# A nanobody against a bacterial SRPBCC family protein: design notes

The target is a bacterial SRPBCC family protein; the sequence below may be one domain of it. Proteins of this superfamily typically fold around a deep, greasy pocket.

Target sequence: MATRRLRFESYVEVTPTEAWAWVTSMKGISTEMHPYLRMTAPPGVTGIADLAFEPGMPLFRGRLLLGGVLPVGWTDLTLRELEPGRRFVEESPMSAMRQWRHERRIVEAHAGVDIIDQLDFEPRFGGWLTEAFVRRLFEHRHSVLRRALTPSLGGRASREKPA

The binder is a nanobody of 115 residues, numbered here straight along the chain rather than by an antibody scheme.

Starting design: EVQLVESGGGLVQAGESLRLSCAASGSIPRLNIMGWYRQPPGKQREGVAAILFNLFTFYAESVKGRFAISKANAKNTVYLQMNSLRPEDTAVYYCKVETLDAEYWGQGTQVTVSS

A model of the two together, with the target as the first chain:
Amino acid sequence: MATRRLRFESYVEVTPTEAWAWVTSMKGISTEMHPYLRMTAPPGVTGIADLAFEPGMPLFRGRLLLGGVLPVGWTDLTLRELEPGRRFVEESPMSAMRQWRHERRIVEAHAGVDIIDQLDFEPRFGGWLTEAFVRRLFEHRHSVLRRALTPSLGGRASREKPA
Amino acid sequence: EVQLVESGGGLVQAGESLRLSCAASGSIPRLNIMGWYRQPPGKQREGVAAILFNLFTFYAESVKGRFAISKANAKNTVYLQMNSLRPEDTAVYYCKVETLDAEYWGQGTQVTVSS
Repeated sequence: MATRRLRFESYVEVTPTEAWAWVTSMKGISTEMHPYLRMTAPPGVTGIADLAFEPGMPLFRGRLLLGGVLPVGWTDLTLRELEPGRRFVEESPMSAMRQWRHERRIVEAHAGVDIIDQLDFEPRFGGWLTEAFVRRLFEHRHSVLRRALTPSLGGRASREKPA
Repeated sequence: EVQLVESGGGLVQAGESLRLSCAASGSIPRLNIMGWYRQPPGKQREGVAAILFNLFTFYAESVKGRFAISKANAKNTVYLQMNSLRPEDTAVYYCKVETLDAEYWGQGTQVTVSS
């Protein structure tokens, strides 16, 4: 099986610190993936950058729920590289993938940042369909980034209360 | 074992429509992928459309907006509605059912689109 490679980029008008805090939070990650995929996390985990980092050491095992409801596997969420505020490389063992590498970079640009995702993965099954799903998921994730990370939405959205 | 029977192929003029059907026999686990592939003359088989786990539909770029895949779960039948057909859509169309353990192919149905 050949490695599949995809790249996505979005410009957002927020500071690098604001972007980093959102993209590494479990709330941000879950919002980006909804409704296509849900990843569970242990109780008390609020972000991946807040956990003790050791390259290649799994942060936690999450369940993956397709459409938020259908259990389709697990992932051992693992960071290979971490540059706080700038970049991370996830290389996570997963039930659905023979290989999964996801680099996310935050790069200063004009009045905000570019958020760049680079994916390298090899599906265990499904072939072109798994690639098509990953493409749709990350196209969606990037549309969410552009909606959620704006000067007018970021402050108001982060302060809304349930109930 | 799962057996697949395609139907609905034929000869049509460009711009016309065809609807392919694929009836699956046997017991199919609910975690499945049902889809359509095609093999154009002299080319390798390529994916056309699929339904992933009864949740998401996917299309090749060359057919988006023109083809629609659907499924009648009570009949274990998947359909491919092919609209605005082009000569480039000429191929043998194959139904595929993939489960976690196995994949099954139909024998294929010829679709020929003349200009």

Everything here is computed, not measured: the structures are models, and each verdict on binding is read from them.

In the starting model, CDR2 does most of the work. The binder's L52, F53, L55 and F56 all lie against the target's L66, a strand residue, and F53 and L55 also reach L70. F58 sits over the target helix that carries L129, A132, F133 and R136, with A50 beside it on L129. From CDR1, L31 meets L70 and I33 meets F125 and L129. CDR3 adds L100 on F125, and the side chain of E98 hydrogen-bonds to the backbone of G126. Y37, in the framework, hydrogen-bonds to W128. The surface is mostly greasy, with a few polar contacts. This design is the first current lead.

## 1. L31->I

The edit is in CDR1, where the binder's L31 rests on the target's L70. It swaps one greasy side chain for another of the same size, branched differently.

The variant is expected to bind about as well as the current lead, which stays in place. I31 now makes only a light contact with P71. The near-identical size and greasiness probably explain the small effect.

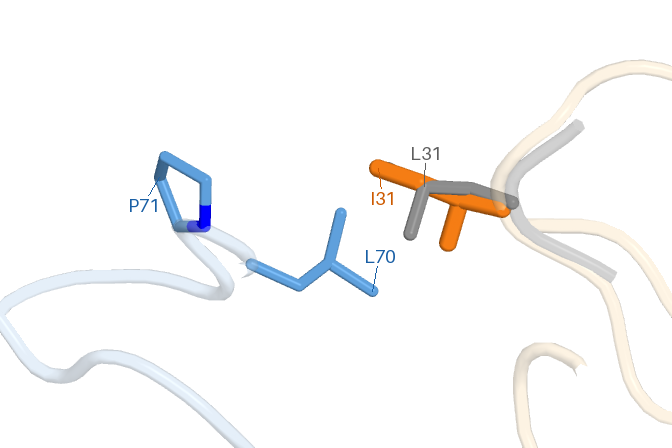
Close-up of L31->I, with the old side chain in gray, the new one in orange, and the target's L70 and P71 in blue. Throughout, dashed lines are the polar contacts of just the one model drawn; the text counts only contacts that most of the models share.

## 2. F53->M

F53 is in the middle of CDR2, against the target's L66, L70, V72 and F125. The edit replaces its flat ring with methionine's long, unbranched chain.

This one is expected to be a weaker binder, so the lead is unchanged. The model does not place M53 reliably, so its contacts cannot be read. Methionine is greasy but floppy, and holding it still may cost something here.

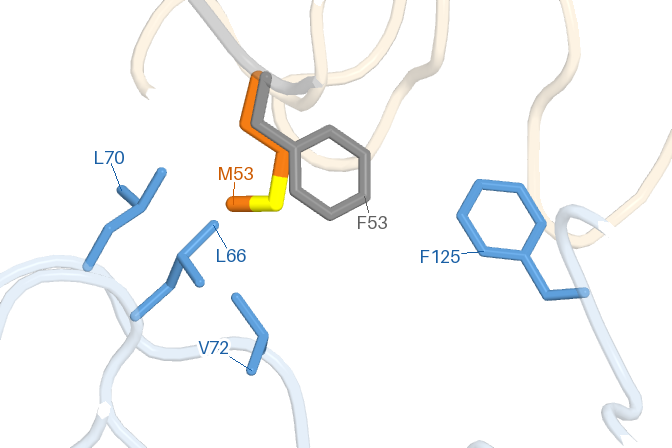
Close-up of F53->M, with the target's L66, L70, V72 and F125.

## 3. F56->S

F56, also in CDR2, touches the target's Y36, L66, G67 and F133, bridging loop, strand and helix. Serine is much smaller, and polar.

The edit is expected to hurt, and the current lead is kept. S56 has no dependable position in the model. A likely reason is that serine is too small and too polar to replace the greasy surface that phenylalanine covers.

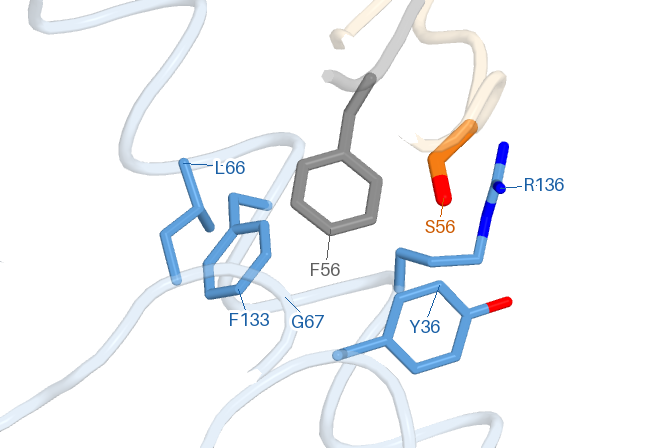
Close-up of F56->S, with the target's Y36, L66, G67, F133 and R136.

## 4. L52->F and F58->W

Two CDR2 edits come together, and both enlarge a greasy side chain. L52 contacts the target's L66 and F133; F58 contacts L129, A132, F133 and R136.

Together they are expected to make a weaker binder, and the lead does not change. Neither new ring is placed with any certainty. Extra bulk may not fit against this part of the helix, but the pair cannot show which edit does the harm.

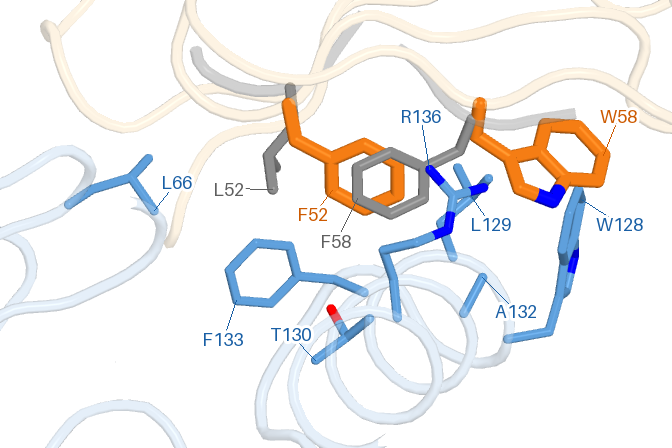
Close-up of L52->F and F58->W, with the target's L66, W128, L129, T130, A132, F133 and R136.

## 5. E98->Q

In CDR3, the side chain of E98 hydrogen-bonds to the backbone of the target's G126. Glutamine keeps nearly the same shape but drops the negative charge.

The variant is expected to be a stronger binder and becomes the current lead. The contacts do not explain this, since Q98 has no lasting contact with the target and the old hydrogen bond is gone. One possibility is that a neutral side chain pays less than a charged one for losing water at the interface.

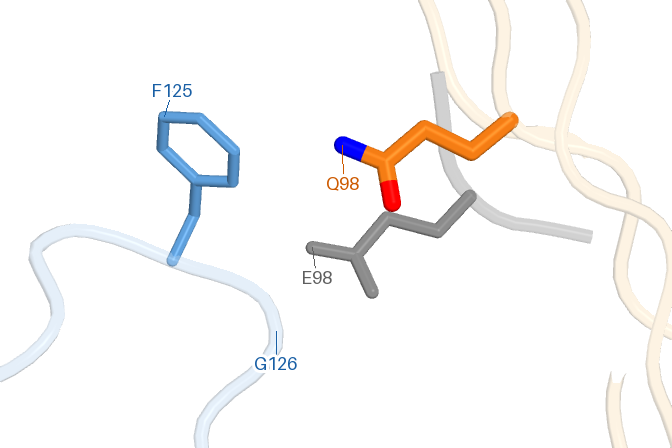
Close-up of E98->Q, with the target's F125 and G126.

## 6. T57->D

T57, near the end of CDR2, hydrogen-bonds to the target's R136 through its own backbone. The edit gives it an acidic side chain, close to a positively charged residue.

Little changes: binding is expected to be about the same, and the lead stays. D57 makes the same backbone hydrogen bond to R136. Because that bond does not use the side chain, it is plausible that swapping the side chain matters little.

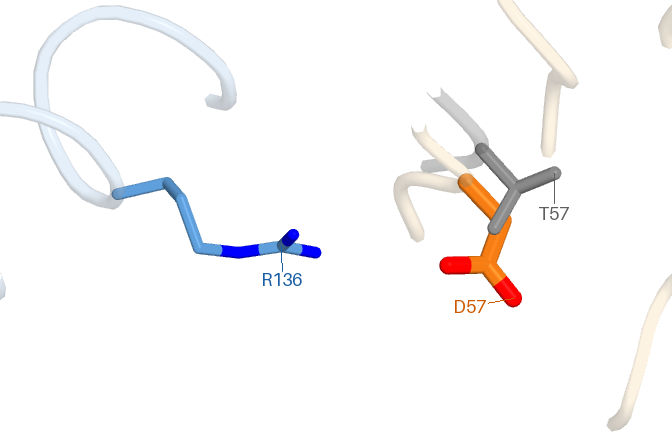
Close-up of T57->D, with the target's R136.

## 7. I33->R

In the current lead, I33 of CDR1 lies against the target's L129. Arginine is longer and carries a positive charge.

The variant is expected to be a much weaker binder, and it is not carried forward. The model gives no trustworthy position for R33. A charge placed against a greasy leucine is a poor match, which probably accounts for much of the loss.

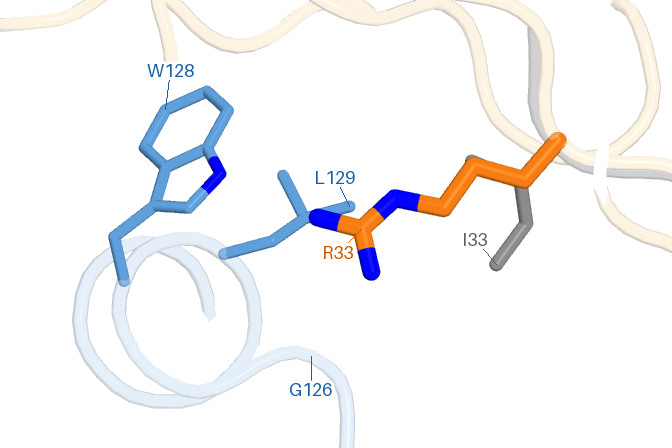
Close-up of I33->R, the variant laid onto the earlier design's pose, with the target's G126, W128 and L129.

## 8. L52->Q

L52 returns, this time alone. In the current lead it touches the target's L66 and L129, linking strand and helix. Glutamine is similar in length but polar.

Binding is expected to be far weaker, so the lead remains as it is. Q52 does not settle anywhere the model can vouch for. The likely trouble is an amide group that wants water or hydrogen-bonding partners but faces two leucines.

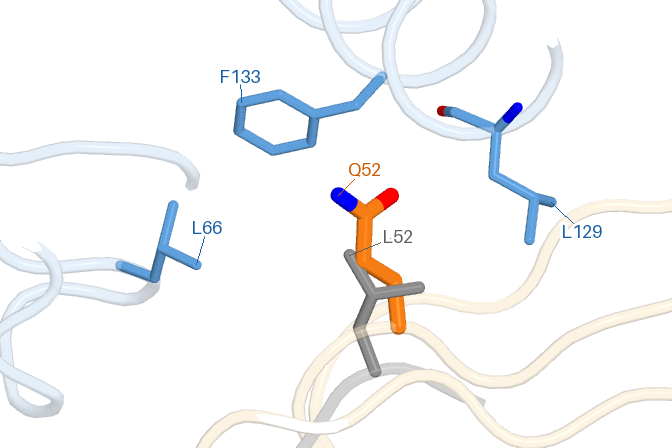
Close-up of L52->Q, with the target's L66, L129 and F133.

## 9. F53->I

F53 now contacts the target's L66, L70 and V72. Isoleucine is greasy too, but smaller than phenylalanine and stiffer than methionine.

This edit is expected to help, and the variant is the new current lead. I53 keeps only L66. Elsewhere, the binder's L100 gains L70, while L55 lets go of L66 and L70, and F56 of F133. The contact list shrinks overall, so it does not explain the gain; a compact, stiff side chain may simply sit more comfortably here.

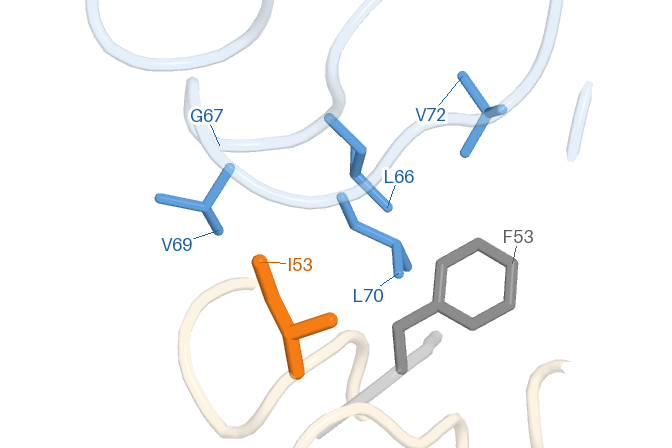
Close-up of F53->I, with the target's L66, G67, V69, L70 and V72.

## 10. L100->W

L100, in CDR3, now rests on the target's L70. Tryptophan is far larger, with a broad aromatic surface.

The variant is expected to be a stronger binder and takes over as the current lead. W100 itself has no steady contact with the target. What does appear is a hydrogen bond between the binder's Y37 and the target's W128, absent from the previous lead's contacts. It may contribute, though the link to position 100 is unclear.

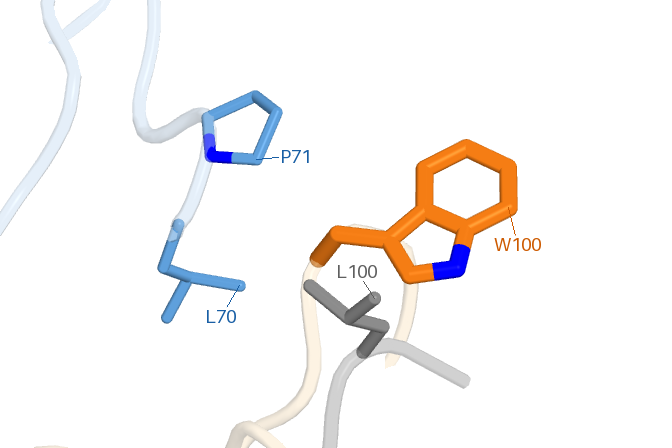
Close-up of L100->W, with the target's L70 and P71.

## 11. A50->M and F58->Q

Two CDR2 edits again. A50 is a small residue against the target's W128 and L129; methionine lengthens it. F58 covers W128, L129, A132, F133 and R136; glutamine makes it polar.

The pair is expected to weaken binding severely, and the lead is retained. Neither new side chain is placed reliably. Losing the greasy ring at 58 is a likely contributor, but the edits were never separated, so A50->M may share the blame.

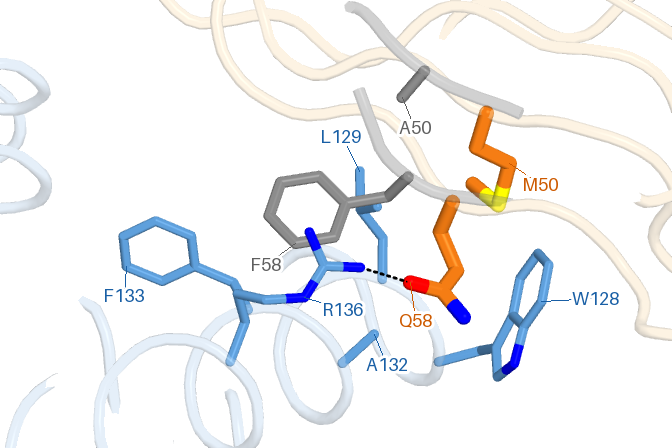
Close-up of A50->M and F58->Q, with the target's W128, L129, A132, F133 and R136.

## 12. L31->F

L31 now lies against the target's V69 and L70. Phenylalanine is still greasy, but bulkier.

Binding is expected to be much weaker, and the current lead holds. Yet F31 does find contacts, on L70 and V72. The binder's R30 gains L70, I33 gains L129 and F56 gains F133, while L52 loses L129. More contacts were gained than lost, so the list does not explain the drop; the larger ring may force an awkward fit.

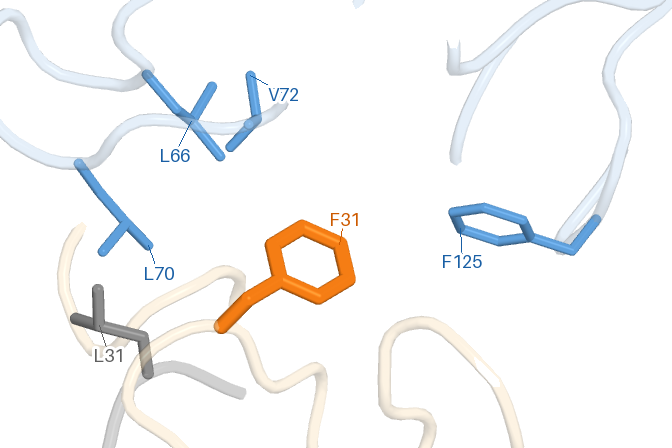
Close-up of L31->F, the old binder laid onto the new pose, with the target's L66, L70, V72 and F125.

## 13. L52->W

L52 touches the target's L66, L129 and F133. This edit keeps it greasy but gives it the largest side chain available.

The variant is expected to be a far weaker binder, and the lead stands. W52 has no position worth trusting in the model. Since the side chain is still greasy, size is the likelier problem.

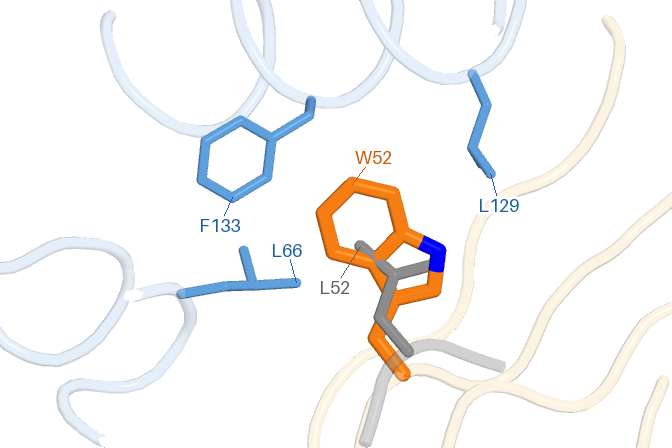
Close-up of L52->W, with the target's L66, L129 and F133.

## 14. N54->D and L55->R

These neighbors sit at the tip of CDR2, and in the current lead neither has a lasting contact with the target. The edits bring in one negative and one positive charge.

Together they are expected to help, and the variant becomes the current lead. D54 still touches nothing steadily; R55 lightly brushes the target's P35 and G67. Charged side chains suit positions that remain largely in water, which may be why they are welcome here. Which edit matters more is unknown.

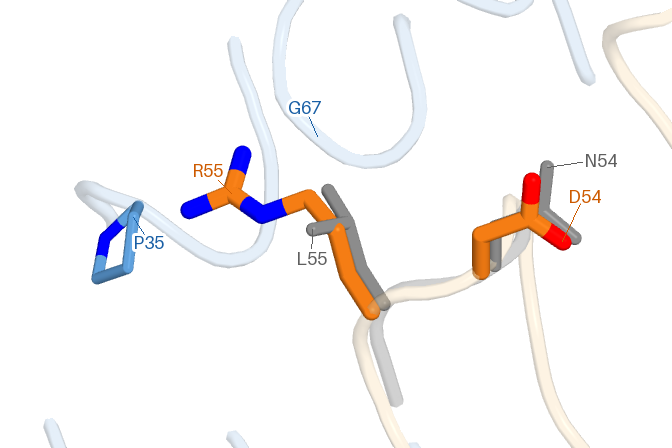
Close-up of N54->D and L55->R, with the target's P35 and G67.

## 15. I28->L and W100->L

I28, in CDR1, has no steady contact with the target, and W100 only grazes L70. The first edit is a near-neutral swap; the second restores the leucine that position 100 began with.

Binding is expected to be about equal, and the current lead is kept. L28 still contacts nothing steadily, and L100 just reaches P71. With such slight contacts on both sides, a small effect is unsurprising.

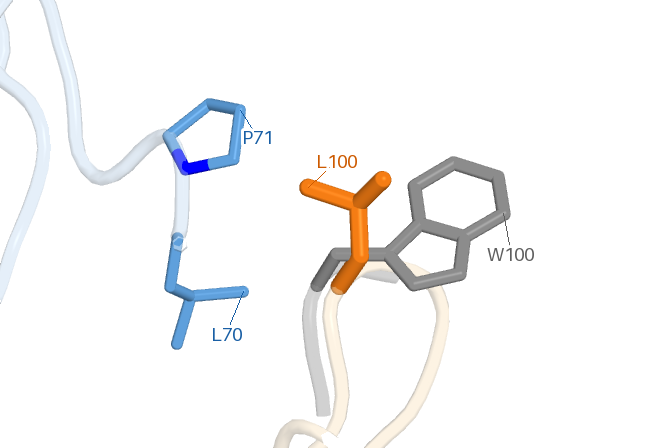
Close-up of W100->L, with the target's L70 and P71.

## The final design

The overall best is the lead from variant 14, carrying F53->I, N54->D, L55->R, E98->Q and L100->W. It is expected to be a far stronger binder than the starting design.

Final design: EVQLVESGGGLVQAGESLRLSCAASGSIPRLNIMGWYRQPPGKQREGVAAILIDRFTFYAESVKGRFAISKANAKNTVYLQMNSLRPEDTAVYYCKVQTWDAEYWGQGTQVTVSS

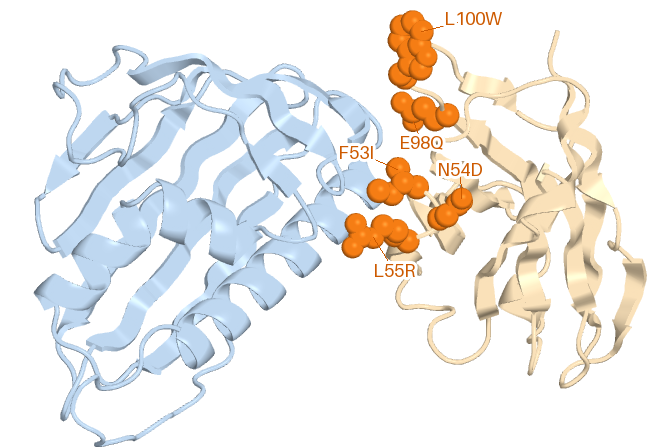
The whole final complex, with the target in pale blue, the binder in pale orange, and the side chains that differ from the start as orange spheres.

## What this target wants from a binder

The predictions favor a greasy CDR2 laid across the target's L66 strand and its helix from W128 to R136. In the final model, L52 touches L66, L129 and F133, and leucine looks close to ideal there: glutamine and tryptophan are both predicted to be very costly, and phenylalanine fared poorly in a pair. F58 covers L129, A132, F133 and R136. Its phenylalanine is the safe choice, though both alternatives were tried only alongside other edits. A50, on W128 and L129, is best left small until a larger residue is tested alone.

F56 lies over P35, Y36, L66 and G67 and should stay large and greasy; serine is predicted to be worse. Position 53, on L66 and L70, favors compact isoleucine over phenylalanine, and methionine did not suit it.

In CDR1, position 31 accepts leucine or isoleucine but not, by prediction, phenylalanine. Position 33 calls for a greasy residue and no positive charge. At 57, the backbone bond to R136 matters more than the side chain, at least between threonine and aspartate.

Around this core, polar or charged residues can be favorable. Glutamine is preferred to glutamate at 98, and the D54 and R55 pair is favored at the CDR2 tip. Tryptophan at 100 is a softer preference, since returning to leucine, together with I28->L, cost little. Above all, avoid polar groups against the leucines and oversized rings at 52 and 31.